# Fitting a nanobody to the helices of a histidine kinase

A lone cysteine sits at one edge of this binding site, and an arginine at another. Between them lies a mostly helical surface rich in leucines and dotted with acidic side chains. The target is the dimerisation/phosphoacceptor domain-containing protein of a signal transduction histidine kinase from Chryseolinea, and the binder is a nanobody.

Target sequence: MLNTSQNEDYQKALNHLAFSISHRFRKPIATMLGLLELIRLDLLKEHEHAQAILDLRICLDELDRYTRELGCLIHREQIKVTGCGGSID

Starting nanobody: QVQLQESGGGLVQAGGSLRLSCAASGRTDITVNMGWFRKAPGKEREFVAAIQIAFGYTYYADSVKGRFAFSRDNAKNTVYLQMNSLKPEDTAVYYCVAFAAILKDDGRLTLTEYWGQGTQVTVSS

Residues are numbered sequentially along each chain, without an antibody numbering scheme. Binding was never measured, and every structure and outcome here came from computational prediction. Each variant was built on the best design so far and compared with it.

## 1. Alanine 101 to tyrosine

The nanobody's Ala101, in CDR3, rested against the target's Ala30. With tyrosine there, the variant was a far poorer predicted binder and was dropped. No reliable pose emerged, but a large ring probably could not fit where a methyl group had met the helix.

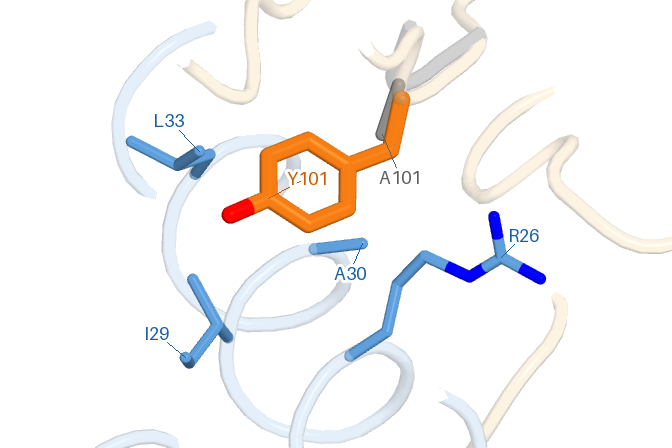
Alanine 101 to tyrosine near Arg26, Ile29, Ala30 and Leu33, with the old side chain gray, the new one orange and target residues blue. In every panel, a dashed line is a polar contact in that particular model; the text follows the consensus of the predictions, so the two can differ.

## 2. Leucine 103 to glutamine

Leu103, also in CDR3, lay against the target's Arg26. Glutamine left the prediction about level and was not kept. Its amide formed a hydrogen bond with Arg26, apparently an even trade for the leucine's packing.

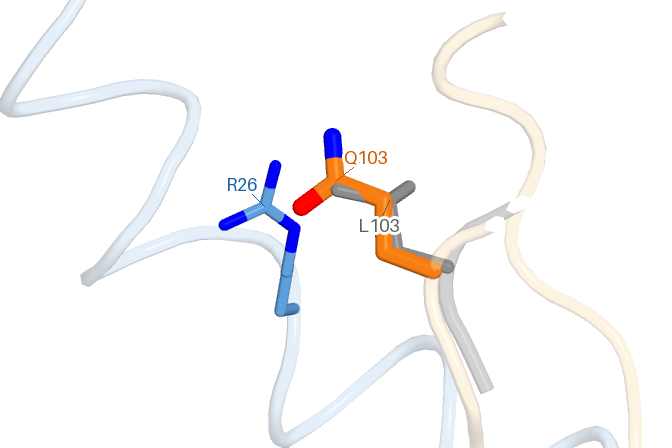
Leucine 103 to glutamine beside the target's Arg26.

## 3. Tyrosine 59 to phenylalanine, phenylalanine 99 to tyrosine

Tyr59 in CDR2 touched the target's Leu38, Leu44 and Glu48, while Phe99 in CDR3 touched its Glu37 and Leu41. The pair came out behind in the prediction and was discarded. One ring lost a hydroxyl and the other gained one, but with no trustworthy pose and no separate tests, neither could be blamed.

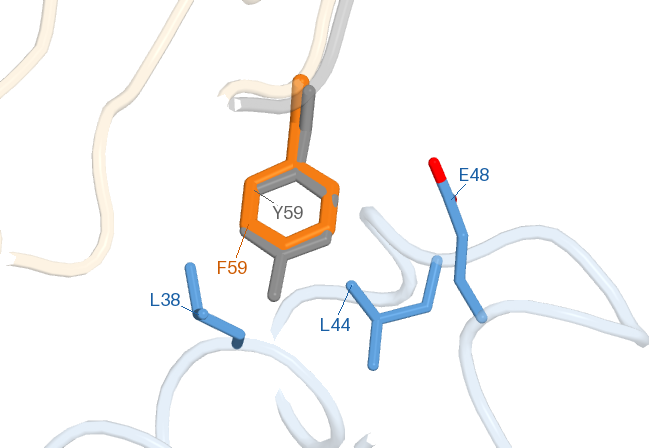
Tyrosine 59 to phenylalanine among the target's Leu38, Leu44 and Glu48.

## 4. Leucine 103 to glutamate, leucine 111 to isoleucine

Leu103 leaned on the target's Arg26, and Leu111, further along CDR3, on its Leu33 and Glu37. This variant was a better predicted binder and became the best design so far.

Glu103 formed a salt bridge with Arg26, and the backbone of the nanobody's Gly107 gained a hydrogen bond to that arginine. Ile111 kept the leucine's partners. Pairing opposite charges may have helped, as may the differently branched isoleucine, but the two mutations were not separated.

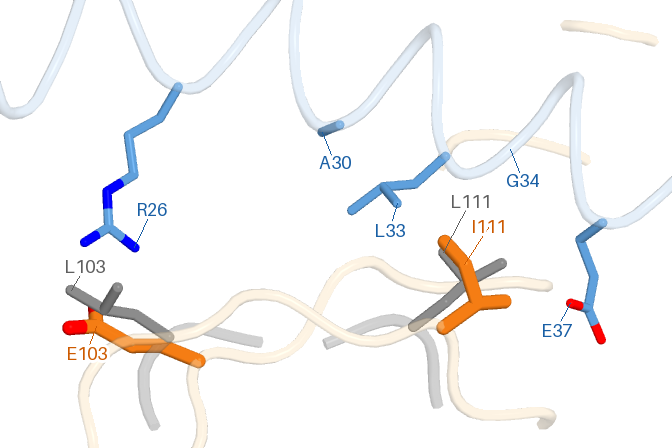
Leucine 103 to glutamate and leucine 111 to isoleucine, with the target's Arg26, Ala30, Leu33, Gly34 and Glu37.

## 5. Phenylalanine 55 to histidine, tyrosine 57 to isoleucine

In CDR2, Phe55 nestled among the target's Thr31, Asp55, Ile58 and Cys59, and Tyr57 packed against and hydrogen-bonded to its Gln51. The double mutation fell far behind in the prediction and was rejected.

His55 reached only Asp55 and Ile58, and Ile57 touched Gln51 without the hydrogen bond. Ile111 picked up the target's Gly34, but Gln52 lost its Leu38, and the framework's Tyr60 and Asp62 lost their bonds to its Lys45. Together, the smaller side chains seemed to unsettle this whole flank.

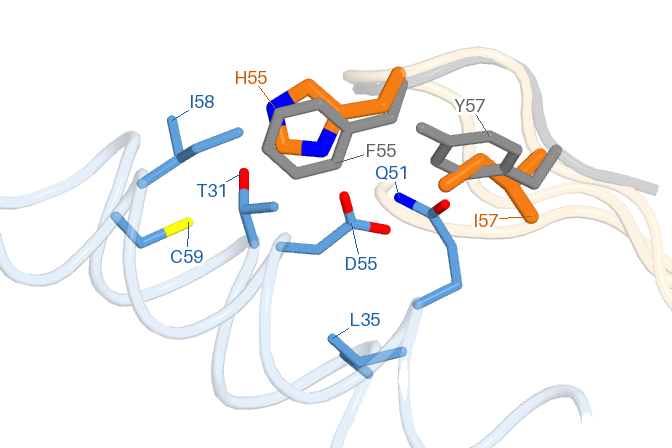
Phenylalanine 55 to histidine and tyrosine 57 to isoleucine, with the target's Thr31, Leu35, Gln51, Asp55, Ile58 and Cys59.

## 6. Phenylalanine 55 to methionine

This mutation changed only Phe55, the ring spanning the target's Thr31, Asp55, Ile58 and Cys59. The result was a much poorer predicted binder, so phenylalanine stayed. Met55 held Thr31 and Asp55 but lost Ile58 and Cys59, suggesting that a flexible hydrophobic chain could not replace a broad, flat ring.

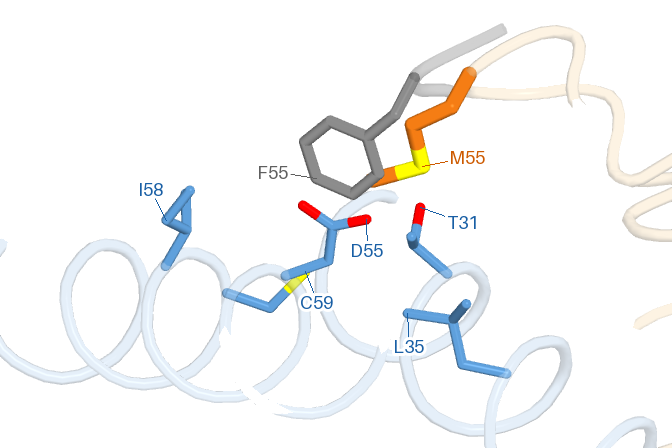
Phenylalanine 55 to methionine near the target's Thr31, Leu35, Asp55, Ile58 and Cys59.

## 7. Phenylalanine 99 to tryptophan

Phe99 sat against the target's Glu37 and Leu41. Tryptophan came out ahead in the prediction and joined the best design so far.

Trp99 gave up Glu37 and covered Leu38, Leu41 and Leu43, while Ile111 gained a contact with the target's Gly34. The larger ring system probably helped by burying more of this leucine cluster, a more natural partner for it than a charged glutamate.

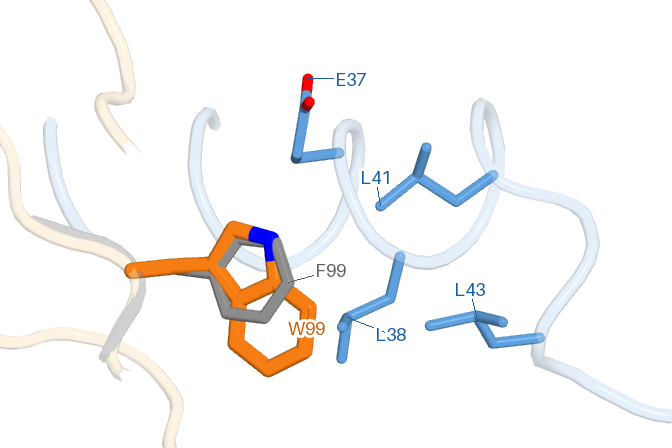
Phenylalanine 99 to tryptophan beside the target's Glu37, Leu38, Leu41 and Leu43.

## 8. Valine 32 to tryptophan

Val32 in CDR1 met the target's Ala30 and Gly34. The tryptophan variant landed far behind in the prediction and was abandoned. It gave no dependable pose. Alanine and glycine let a partner come very close to a helix, and the bulky ring likely prevented that approach.

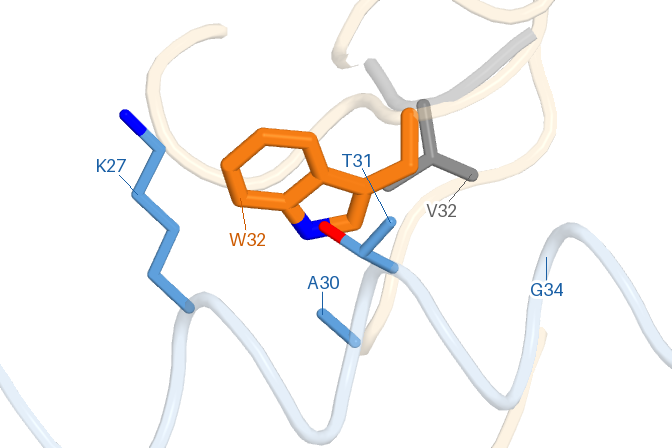
Valine 32 to tryptophan near the target's Lys27, Ala30, Thr31 and Gly34.

## 9. Phenylalanine 55 to proline

Phe55 still bridged the target's Thr31, Asp55, Ile58 and Cys59. Proline made a poorer predicted binder and was not retained.

Pro55 had no consistent contact, and the neighboring Ala54 lost the target's Thr31. Proline's short reach and constrained backbone plausibly accounted for that, though the contacts did not explain why it cost less than methionine.

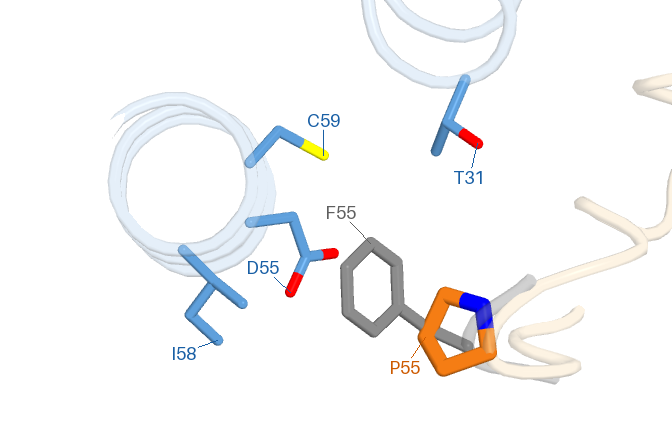
Phenylalanine 55 to proline near the target's Thr31, Asp55, Ile58 and Cys59.

## 10. Alanine 101 to methionine

Ala101 touched only the target's Ala30. With methionine, the design came out behind in the prediction, and alanine remained.

Met101 added the target's Leu33, but Trp99 lost Leu38, Leu109 lost Ala30 and Ile111 lost Gly34. As with tyrosine here, extra bulk seemed to be the trouble, perhaps wedging the rest of CDR3 away from the helix.

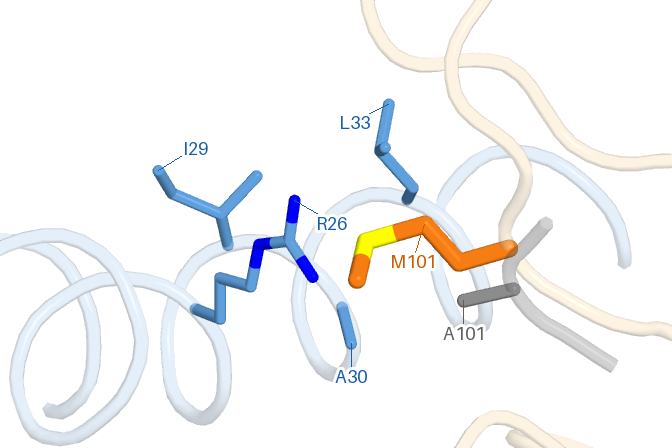
Alanine 101 to methionine beside the target's Arg26, Ile29, Ala30 and Leu33.

## 11. Leucine 109 to methionine

Leu109 in CDR3 was now lying against the target's Arg26, Ile29 and Ala30. Methionine made no real difference to the prediction and was passed over. It kept the same partners, as might be expected of a similarly sized hydrophobic side chain.

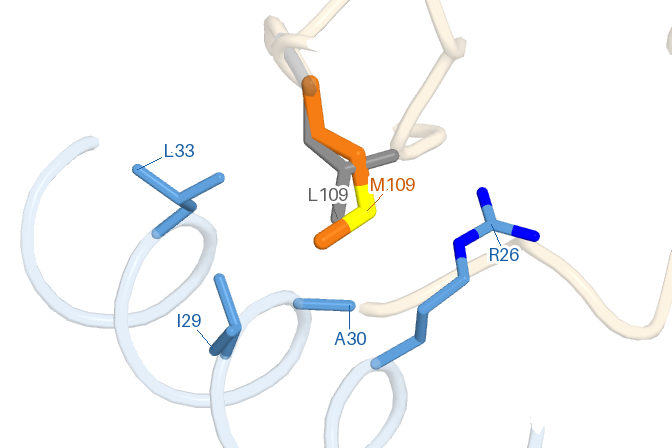
Leucine 109 to methionine with the target's Arg26, Ile29, Ala30 and Leu33.

## 12. Tyrosine 57 to arginine

Tyr57 hydrogen-bonded to the target's Gln51 and packed against both Gln51 and Asp55. Arginine produced a better predicted binder, which took over as the best design so far.

Arg57 lost the hydrogen bond but still lay along Gln51, and it formed a salt bridge with Asp55. A long, positively charged side chain probably suited this acidic spot better than a neutral ring.

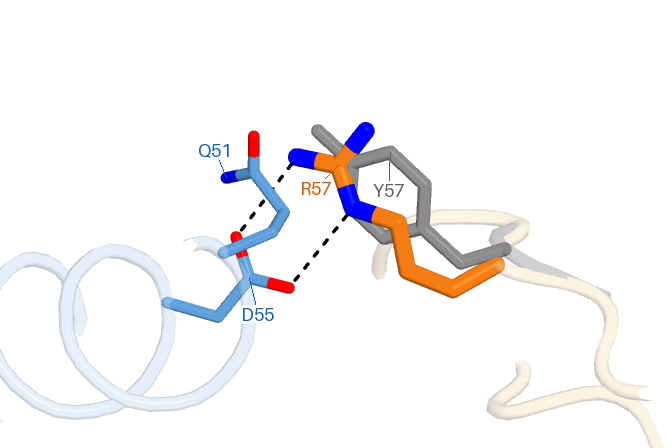
Tyrosine 57 to arginine beside the target's Gln51 and Asp55.

## 13. Leucine 109 to asparagine

In the updated design, Leu109 contacted the target's Ile29, Ala30 and Leu33. The asparagine variant came out roughly even in the prediction, and leucine stayed. Asn109 only grazed Ile29 and Leu33, so the packing at this position apparently contributed little.

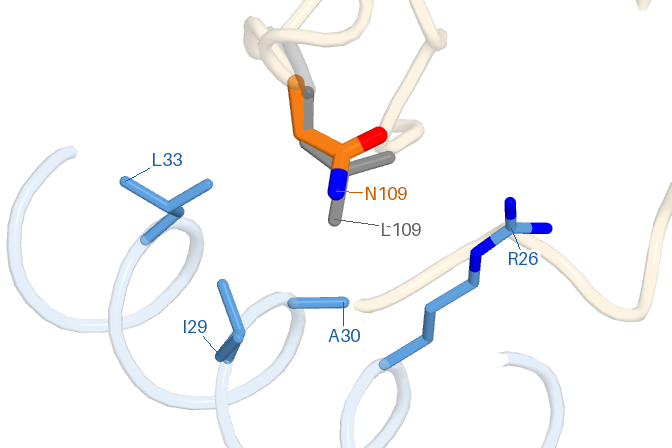
Leucine 109 to asparagine with the target's Arg26, Ile29, Ala30 and Leu33.

## 14. Arginine 108 to tryptophan

Arg108 in CDR3 had no lasting contact with the target. Tryptophan was neither a better nor a poorer predicted binder and was left out. It found no steady partner either, presumably because this position lay outside the interface.

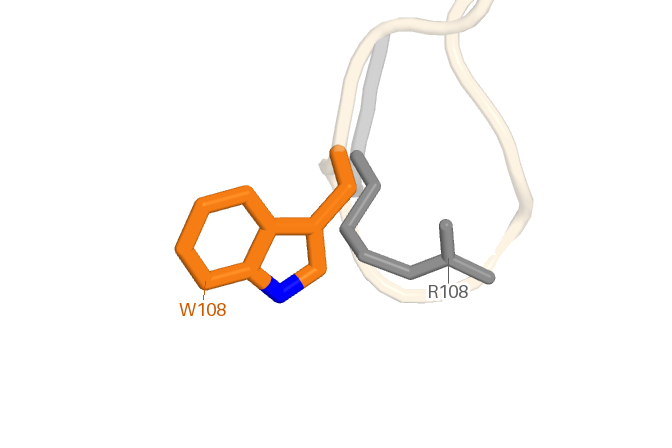
Arginine 108 to tryptophan, with no target residue near enough to be drawn.

## 15. Glutamate 103 to histidine

Glu103 held the salt bridge to the target's Arg26. The prediction hardly moved with histidine, and glutamate was retained. His103 merely brushed Arg26, which suggested that the bridge was dispensable and cautioned against crediting it for the gain in variant 4.

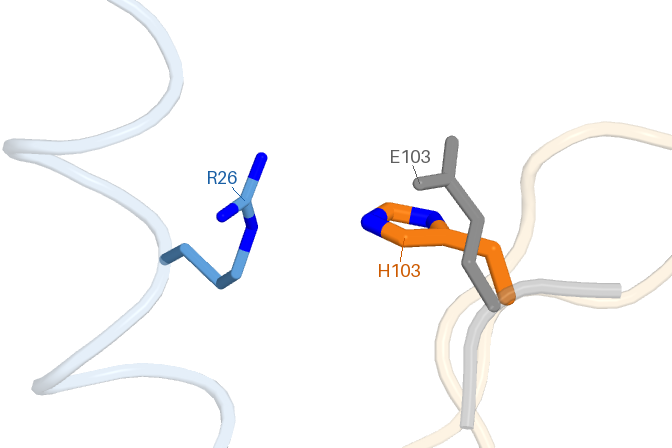
Glutamate 103 to histidine beside the target's Arg26.

## 16. Threonine 31 to isoleucine, glutamine 52 to asparagine

The nanobody's Thr31, in CDR1, had no regular partner, while Gln52 in CDR2 touched the target's Leu38. The pair finished about level in the prediction and was not adopted.

Ile31 also stayed out of steady contact. Asn52 touched the target's Leu35 instead of Leu38, and Phe55 picked up Leu35 too, perhaps offsetting the loss.

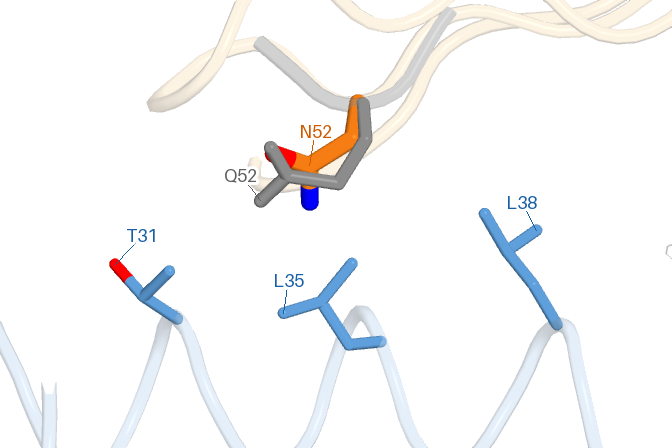
Glutamine 52 to asparagine near the target's Thr31, Leu35 and Leu38.

## 17. Glycine 107 to tryptophan

Gly107 in CDR3 was only skimming the target's Arg26. Tryptophan left predicted binding essentially unchanged, so glycine stayed. Trp107 hydrogen-bonded to Arg26 through its backbone, as glycine had in variant 4, and the large ring seemed to add nothing.

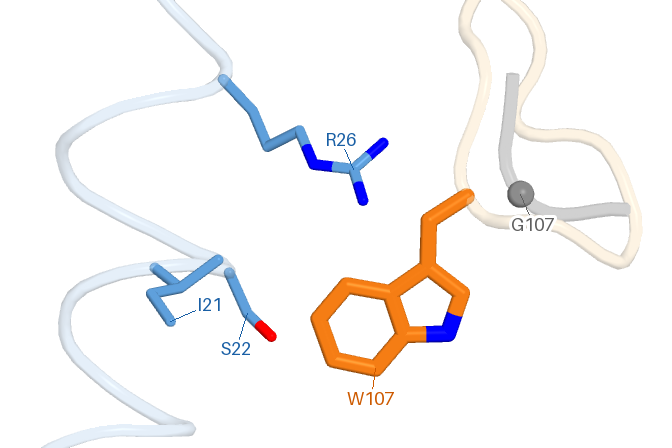
Glycine 107 to tryptophan near the target's Ile21, Ser22 and Arg26.

## The final design

Variant 12 was the best overall, a far better predicted binder than the starting nanobody, with a confidently modelled interface. It carried tyrosine 57 to arginine, phenylalanine 99 to tryptophan, leucine 103 to glutamate and leucine 111 to isoleucine.

Final nanobody: QVQLQESGGGLVQAGGSLRLSCAASGRTDITVNMGWFRKAPGKEREFVAAIQIAFGRTYYADSVKGRFAFSRDNAKNTVYLQMNSLKPEDTAVYYCVAWAAIEKDDGRLTITEYWGQGTQVTVSS

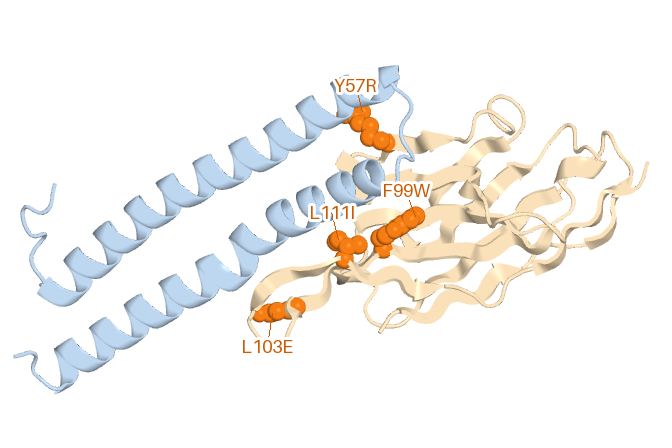
The final complex, with the target pale blue, the nanobody pale orange and side chains that differ from the start as orange spheres.

## What this target wants

The predictions favor tryptophan at nanobody position 99, over the target's Leu38, Leu41 and Leu43, and phenylalanine at 55, reaching its Ile58 and Cys59. At 57 they favor arginine, paired with the target's Asp55. Glu103 and Ile111 earned their places together, though the salt bridge to Arg26 looked optional.

Facing the target's Ala30 and Gly34, the predictions favor small side chains such as the nanobody's Val32 and Ala101. Positions 107, 108 and 109 tolerated substitution without benefit. The things to avoid are bulk at 32 or 101, giving up the phenylalanine at 55, and any added contact that pushes its neighbors off the target.